Side-chain preferences of a nanobody modelled against an antirestriction protein

A histidine, able both to pack with its ring and to form hydrogen bonds, projects from a helix at the centre of the site examined here. The target is an antirestriction protein from an uncultured Hyphomonas species, possibly a single domain of it, and the binder is a nanobody. All structures and binding outcomes described here are computed predictions, not measurements.

Target sequence: METSIITKTRVQEAERLGFLPRQAGADYLRFESLVFHIMDKASPDYSGGYWDFCSLSNGGFFIAPASDDRFTMHWDLNYFEGEMSAEAAGIAVCLLVLGNLSFESANPQHMAEKFYALREFAADHAEASAIFGFID

Starting nanobody: QVQLQESGGGLVQPGGSLRLSCAASGSLSEYNVMGWYRQAPGKQREPVAISVSNGITLYAEPVKGRFTISRDNAQNKVYLQMNSLKPEDTAVYYCWLFTLDTLGNSWGQGTQVTVSS

The two are predicted to dock like this:
């Protein structure tokens, strides 16, 4: 039986500057801004801080708070309430933003490809139920 | 839908300054992300500066240190102060607004900035 596992790699400090332009394309500033905004509004536990950038072996990516804390997450549009690790919260917020940008951005098809690549990784995540509940 | 109207564009010499203004038709709040995009002829529209609700501002690399975004929620306006202007800053500048409650994007009609001798 042949298995295919999507692996994540944390981006090293030296490689961070160009990462988001390469991954998110021309709208990378909007991507980053919306991720920070949504995380700030979705979680009373979030107070800013450093974010890890992660690449995925299937060509996807995400960013997430660099924290061992768990975050209470609220999303009024679908009445979601739940708790997530920093990684799961980052994945959830990134999926929401990539989904939004796949409808209205400089390169919607690129954003859709990134959305589905991250979604594939999230489907096997230990917190998949919370992630998909948040973005539903 | 919030409507946006830009003003303050014009012709300016290299090294000069301009201040762009964007008036919003509705009340601005902590639930809005606002920013400025620009589009030069034959190029894609690109983000320039974005103001996030919690005081965070983000700038595209070519404008860092020269451009400053600010907002005045009481006047329902956002501003872009552009200093040390260069010919490559020549573009139509668009105001952009994101509304969290709808996940919606609103765009102004644009204002021309031309930096030329």
């Amino acid at each position: 039986m042949e298995t295919s596992i999507i692996t994540k790699t944390r981006v090293q400090e030296a490689e961070r500057l160009g990462f988001l332009p390469r991954q998110a394309g021309a709208d990378y500033l909007r991507f980053e801004s919306l991720v920070f905004h949504i995380m700030d509004k979705a979680s009373p536990d979030y107070s800013g801080g450093y974010w890890d950038f992660c690449s995925l072996s299937n060509g996807g990516f995400f960013i997430a708070p660099a924290s061992d804390d768990r975050f209470t997450m609220h999303w009024d549009l679908n009445y979601f309430e739940g708790e997530m690790s920093a990684e799961a919260a980052g994945i959830a917020v990134c999926l929401l933003v990539l989904g939004n940008l796949s409808f209205e951005s400089a390169n919607p098809q690129h954003m859709a490809e990134k959305f589905y690549a991250l979604r594939e990784f999230a489907a096997d995540h230990a917190e998949a139920s919370a992630i998909f509940g948040f973005i539903d | 839908q919030v409507q946006l109207q830009e003003s303050g564009g014009g012709l300016v010499q290299p090294g000069g300054s301009l201040r762009l203004s964007c008036a919003a038709s509705g009340s601005l709040s902590e639930y809005n992300v606002m920013g400025w995009y620009r589009q030069a002829p034959g190029k894609q529209r690109e983000p320039v500066a974005i103001s996030v609700s919690n005081g965070i501002t983000l700038y595209a690399e070519p404008v860092k240190g020269r451009f400053t975004i600010s907002r005045d929620n009481a006047q329902n306006k956002v501003y872009l102060q552009m200093n040390s202007l260069k010919p490559e800053d020549t573009a139509v500048y668009y105001c952009w607004l994101f509304t969290l409650d709808t996940l919606g994007n609103s765009w102004g009609q644009g204002t021309q900035v031309t930096v030329s001798s």

Residues are numbered sequentially along each chain, without an antibody numbering scheme. The histidine is the target's His37, flanked along its helix by Leu29, Arg30, Ser33, Leu34 and Lys41. The nanobody covers this helix with its three binding loops (CDR1 to CDR3) and part of its framework, and CDR3 also reaches the target's Trp75, Leu77, Asn100 and Glu104. Each trial modifies the running best, initially the starting design.

The first trial puts leucine in place of Phe98, phenylalanine in place of Leu100 and isoleucine in place of Leu103, all in CDR3. The original residues lie against the target's Leu34 and His37, Lys41 and Trp75, and Trp75 and Leu77, respectively. The modelled interface deteriorates sharply, and no reliable pose emerges. All three remain hydrophobic, which suggests that shape matters, although no single substitution can be blamed.

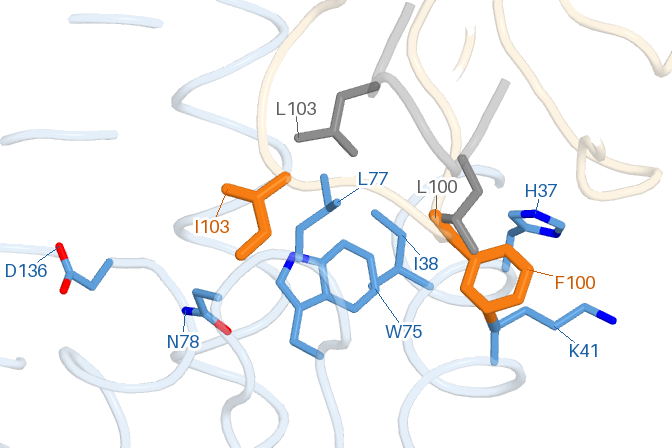
Phenylalanine at binder position 100 and isoleucine at 103 near the target's Lys41, Trp75 and Leu77, with old side chains gray, new ones orange and target residues blue. Dashes in these pictures mark polar contacts in a single prediction; only those that persist from model to model count as bonds in the text.

The second trial combines valine in place of Ile50, tyrosine in place of Val52 and tyrosine in place of Asp101. In CDR2, Ile50 touches the target's Leu29, Arg30 and Ser33, and Val52 its Ser33 and His37; Asp101 in CDR3 only grazes its Leu77. The modelled interaction gets much weaker, with no dependable placement. Crowding at position 52 is one possible cause among several.

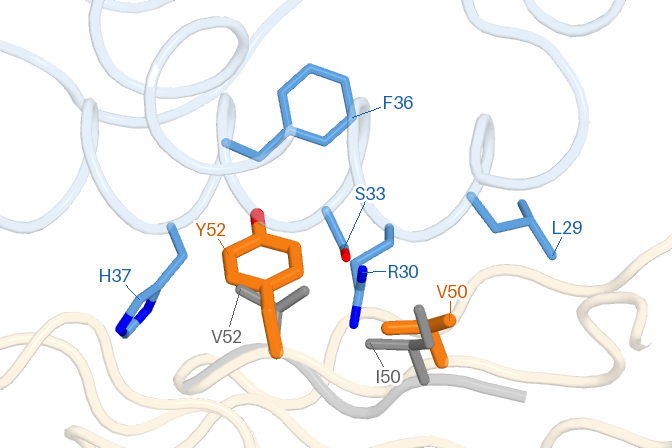
Valine at binder position 50 and tyrosine at 52, with the target's Leu29, Ser33 and His37.

The third trial places tyrosine in place of Trp96, a CDR3 residue resting on the target's Arg30 and Leu34. The modelled interface deteriorates severely, leaving the pose uncertain. The smaller ring probably covers the arginine less well than the broad indole.

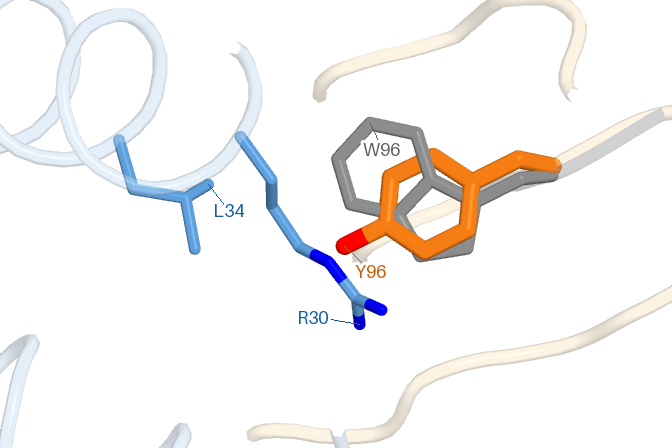
Tyrosine at binder position 96, superimposed on the earlier pose beside the target's Arg30 and Leu34.

In CDR2, Ser53 hydrogen-bonds to the target's His37, and the fourth trial tests phenylalanine in its place. A much weaker modelled interaction results. The new ring scarcely meets the histidine, and the binder's Phe98 loses its contact there, although its Leu100 gains packing on the target's His37 and Ile38. Bulk appears to disturb the arrangement around the histidine.

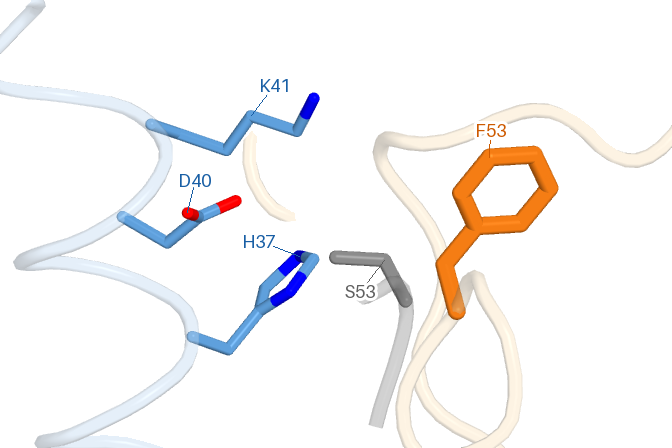
Phenylalanine at binder position 53 near the target's His37, Asp40 and Lys41.

The fifth trial introduces lysine in place of Asn105, a CDR3 residue that hydrogen-bonds to the target's Arg30 and lies against its Glu104. The modelled interface deteriorates greatly, and no trustworthy pose remains. A compact, neutral amide may suit the space between opposite charges, whereas lysine could repel the arginine.

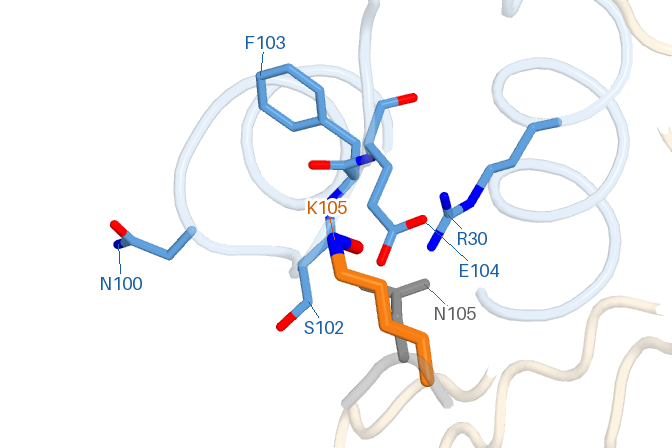
Lysine at binder position 105 with the target's Arg30 and Glu104.

The sixth trial has isoleucine in place of Tyr31, which in CDR1 leans on the target's Lys41. The modelled interaction gets weaker. Isoleucine packs on the target's His37 instead, and the binder's Ser53 loses its hydrogen bond to that residue. A purely hydrocarbon side chain seems a poor match for this polar spot.

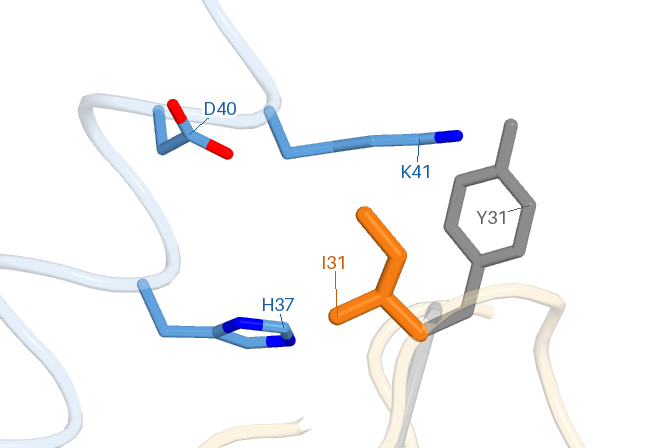
Isoleucine at binder position 31 near the target's His37 and Lys41.

The seventh trial tests tyrosine in place of Ser53, again removing the hydroxyl bonded to the target's His37. The modelled interface deteriorates, though less than with phenylalanine. Tyrosine only brushes the target's His37 and Asp40. The binder's Leu100 gains contact with the target's Ile38, but its Phe98 and Leu103 part from the target's His37 and Trp75, respectively. Both rings seem too bulky here.

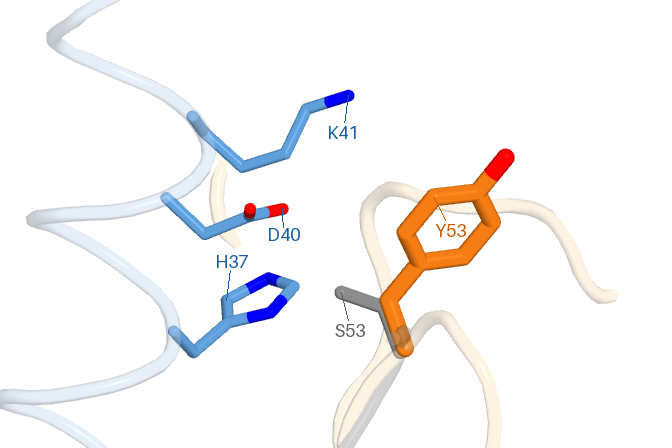
Tyrosine at binder position 53 beside the target's His37 and Asp40.

The eighth trial sets tyrosine in place of Ile50, which nestles among the target's Leu29, Arg30 and Ser33. Here the modelled interaction becomes far weaker, and the nanobody cannot be placed with confidence. The helix probably lies too close to admit an aromatic ring.

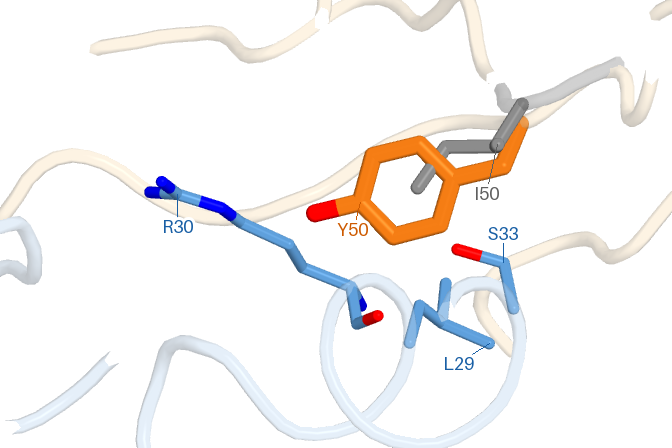
Tyrosine at binder position 50 with the target's Leu29, Arg30 and Ser33.

The ninth trial joins asparagine in place of Leu58, threonine in place of Phe98 and leucine in place of Asn105. Leu58 in CDR2 touches the target's Leu29 and Glu32, Phe98 its Leu34 and His37, and Asn105 its Arg30 and Glu104. The modelled interface deteriorates badly, without a settled pose. Lost hydrophobic cover and a lost hydrogen bond may both contribute.

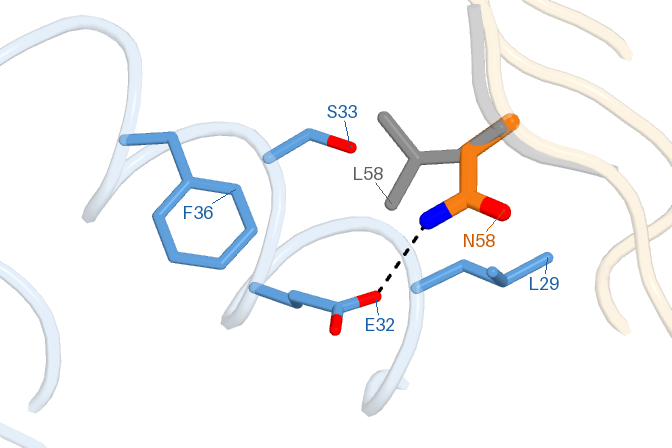
Asparagine at binder position 58 near the target's Leu29 and Glu32.

The tenth trial brings glycine in place of Ser53, tryptophan in place of Phe98 and methionine in place of Leu103. The serine bonds to the target's His37, the phenylalanine covers its Leu34 and His37, and the leucine touches its Trp75 and Leu77 while bonding through the backbone to its Asn100. The modelled interface improves, and this variant becomes the running best. Tryptophan keeps the old contacts, reaches the target's Ile38 and hydrogen-bonds to its Asn100. Methionine likewise keeps its predecessor's contacts and adds packing on the target's Leu96 and Asn100. Glycine makes no lasting contact, but the binder's Val52 gains a backbone bond to the target's His37, while its Trp96 leaves the target's Leu34. Fuller packing by CDR3 plausibly helps, though the credit cannot be divided.

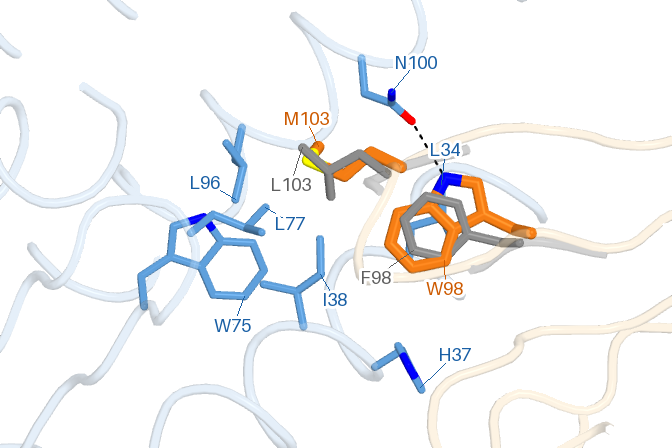
Tryptophan at binder position 98 and methionine at 103 with the target's Leu34, Ile38, Leu96 and Asn100.

The eleventh trial uses asparagine in place of Tyr59, tyrosine in place of Trp98 and lysine in place of Asn105. Tyr59 in CDR2 skims the target's Leu29, Trp98 has the contacts just described, and Asn105 sits near the target's Arg30 and Glu104. The modelled interaction gets far weaker, and no credible pose is found. The lysine, already damaging alone, may suffice to explain this.

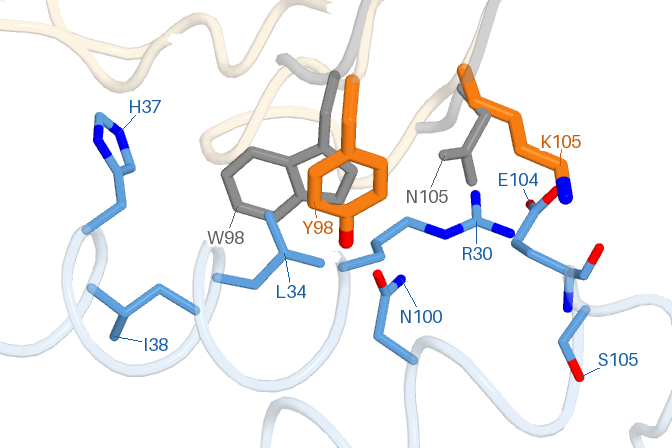
Tyrosine at binder position 98 and lysine at 105, superimposed on the earlier pose near the target's Arg30, His37 and Asn100.

The twelfth trial puts proline in place of Tyr31, which rests on the target's Lys41. A large deterioration of the modelled interface follows. Proline touches the target's His37 and Lys41, while the binder's Met103 loses the target's Leu96. These contacts hardly explain so large a loss; proline may constrain the loop, and like isoleucine it lacks a polar side chain.

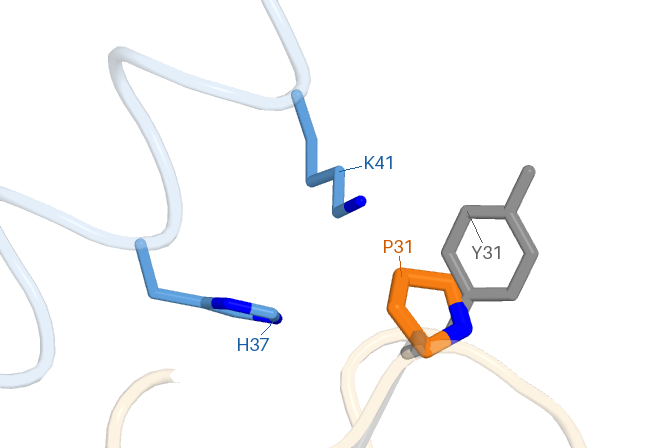
Proline at binder position 31 with the target's His37 and Lys41.

The thirteenth trial tests aspartate in place of Leu58, now lying against the target's Leu29, Glu32 and Ser33. The modelled interaction is essentially unchanged, and the running best keeps leucine. Aspartate still touches the target's Leu29 but approaches the like charge of its Glu32. Elsewhere, the binder's Tyr31 and Asn105 gain hydrogen bonds and its Trp96 regains packing, while its Val52 and Asn54 lose hydrogen bonds. Gains and losses may roughly cancel.

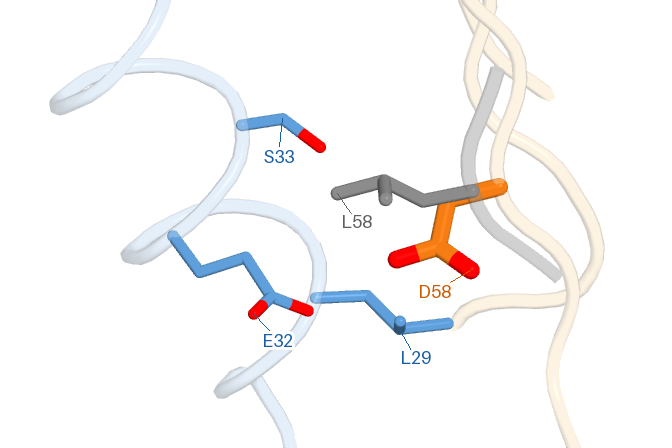
Aspartate at binder position 58 near the target's Leu29, Glu32 and Ser33.

The fourteenth trial places aspartate in place of Glu30, a CDR1 residue that forms a salt bridge with the target's Lys41. The modelled interaction gets stronger, and the substitution is carried forward. The salt bridge persists, joined by a backbone hydrogen bond to the same lysine. The shorter side chain probably draws the loop closer.

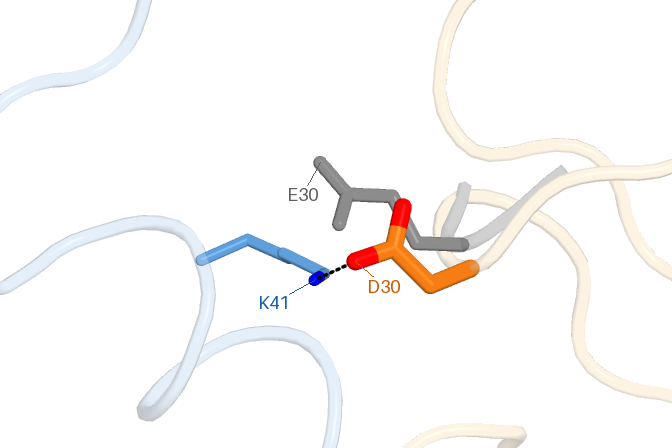
Aspartate at binder position 30 with the target's Lys41.

The fifteenth trial introduces aspartate in place of Tyr31, which by now only grazes the target's His37 and Lys41. The modelled interface improves, giving a new running best. The aspartate forms a salt bridge with the lysine and a backbone hydrogen bond to the histidine. The binder's Gly53 also bonds to the histidine through the backbone, and its Asn54 settles against the target's Asp40. Negative charge seems to supply what isoleucine and proline cannot.

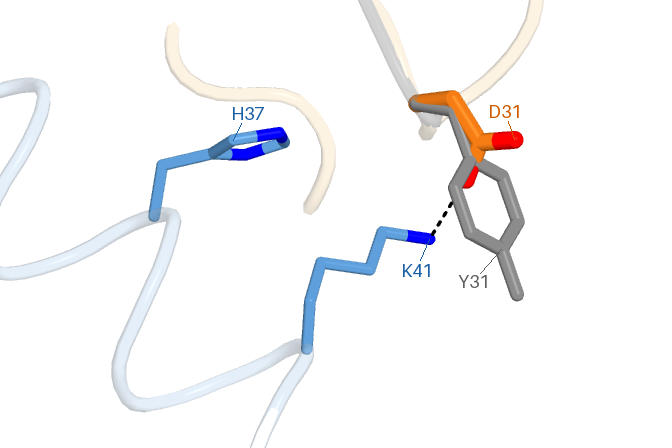
Aspartate at binder position 31 with the target's His37 and Lys41.

The sixteenth trial has aspartate in place of Asn105, which at this stage touches and hydrogen-bonds to the target's Glu104. The modelled interaction gets weaker. Aspartate forms a salt bridge with the target's Arg30 but sits close to the negative Glu104. The framework gains packing on the target's Asp27, yet the binder's Trp107 and Gln44 lose hydrogen bonds to the target's Glu104 and Ala106, respectively. Either charge at position 105 apparently meets a neighbour that repels it.

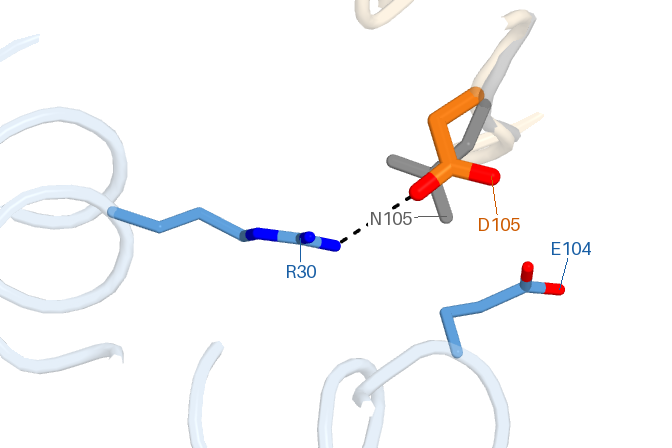
Aspartate at binder position 105 with the target's Arg30 and Glu104.

The seventeenth trial sets arginine in place of Val33, a CDR1 residue tucked against the target's Leu34 and His37. The modelled interface deteriorates steeply, leaving no reliable pose. A long, charged side chain probably cannot fit this snug contact.

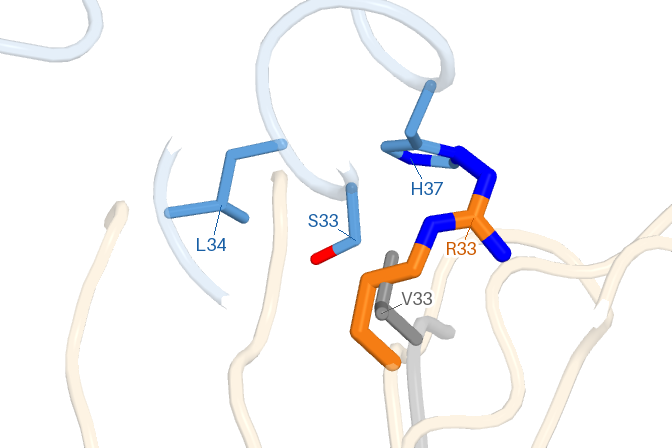
Arginine at binder position 33 near the target's Leu34 and His37.

The eighteenth trial combines tyrosine in place of Val33, tryptophan in place of Tyr59 and phenylalanine in place of Asp101. The valine meets the target's Leu34 and His37, while the other two lightly touch its Leu29 and Leu77, respectively. The modelled interaction is much weaker, and the placement is uncertain. Crowding at position 33 would agree with the arginine result, but it is not isolated here.

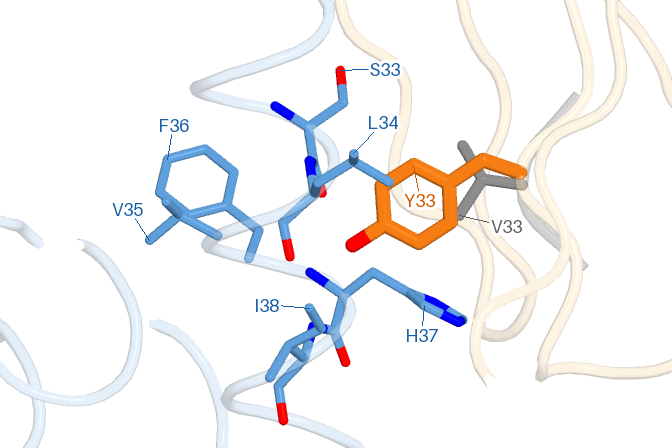
Tyrosine at binder position 33, superimposed on the earlier pose beside the target's Leu34 and His37.

The best design overall comes from the fifteenth trial and differs from the start by Asp30, Asp31, Gly53, Trp98 and Met103. Its modelled interaction is far stronger than that of the starting nanobody, and its interface is predicted with confidence.

Final nanobody: QVQLQESGGGLVQPGGSLRLSCAASGSLSDDNVMGWYRQAPGKQREPVAISVGNGITLYAEPVKGRFTISRDNAQNKVYLQMNSLKPEDTAVYYCWLWTLDTMGNSWGQGTQVTVSS

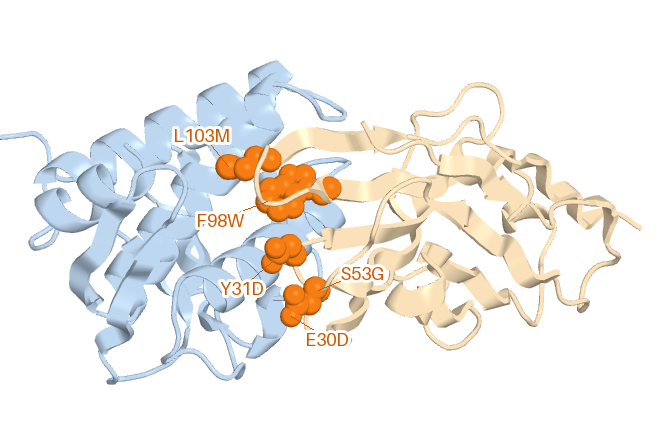
The final complex, with the target pale blue, the binder pale orange and side chains that differ from the start as orange spheres.

The predictions favor a binder that fits closely along the target's helix. Short acidic side chains at binder positions 30 and 31 suit the target's Lys41, while backbone hydrogen bonds from positions 31 and 53 engage its His37. The binder's compact, aliphatic Val33, Ile50 and Val52 lie on the helix, and its Trp96 covers the target's Arg30. Tryptophan at 98 and methionine at 103, favored together with glycine at 53, extend the packing toward the target's Ile38, Leu96 and Asn100. Position 105 does best with neutral asparagine, whereas position 58 tolerates aspartate without benefit. The predictions argue against aromatic rings at binder positions 50 and 53, bulk at 33, a smaller ring at 96, isoleucine or proline at 31, and either charge at 105.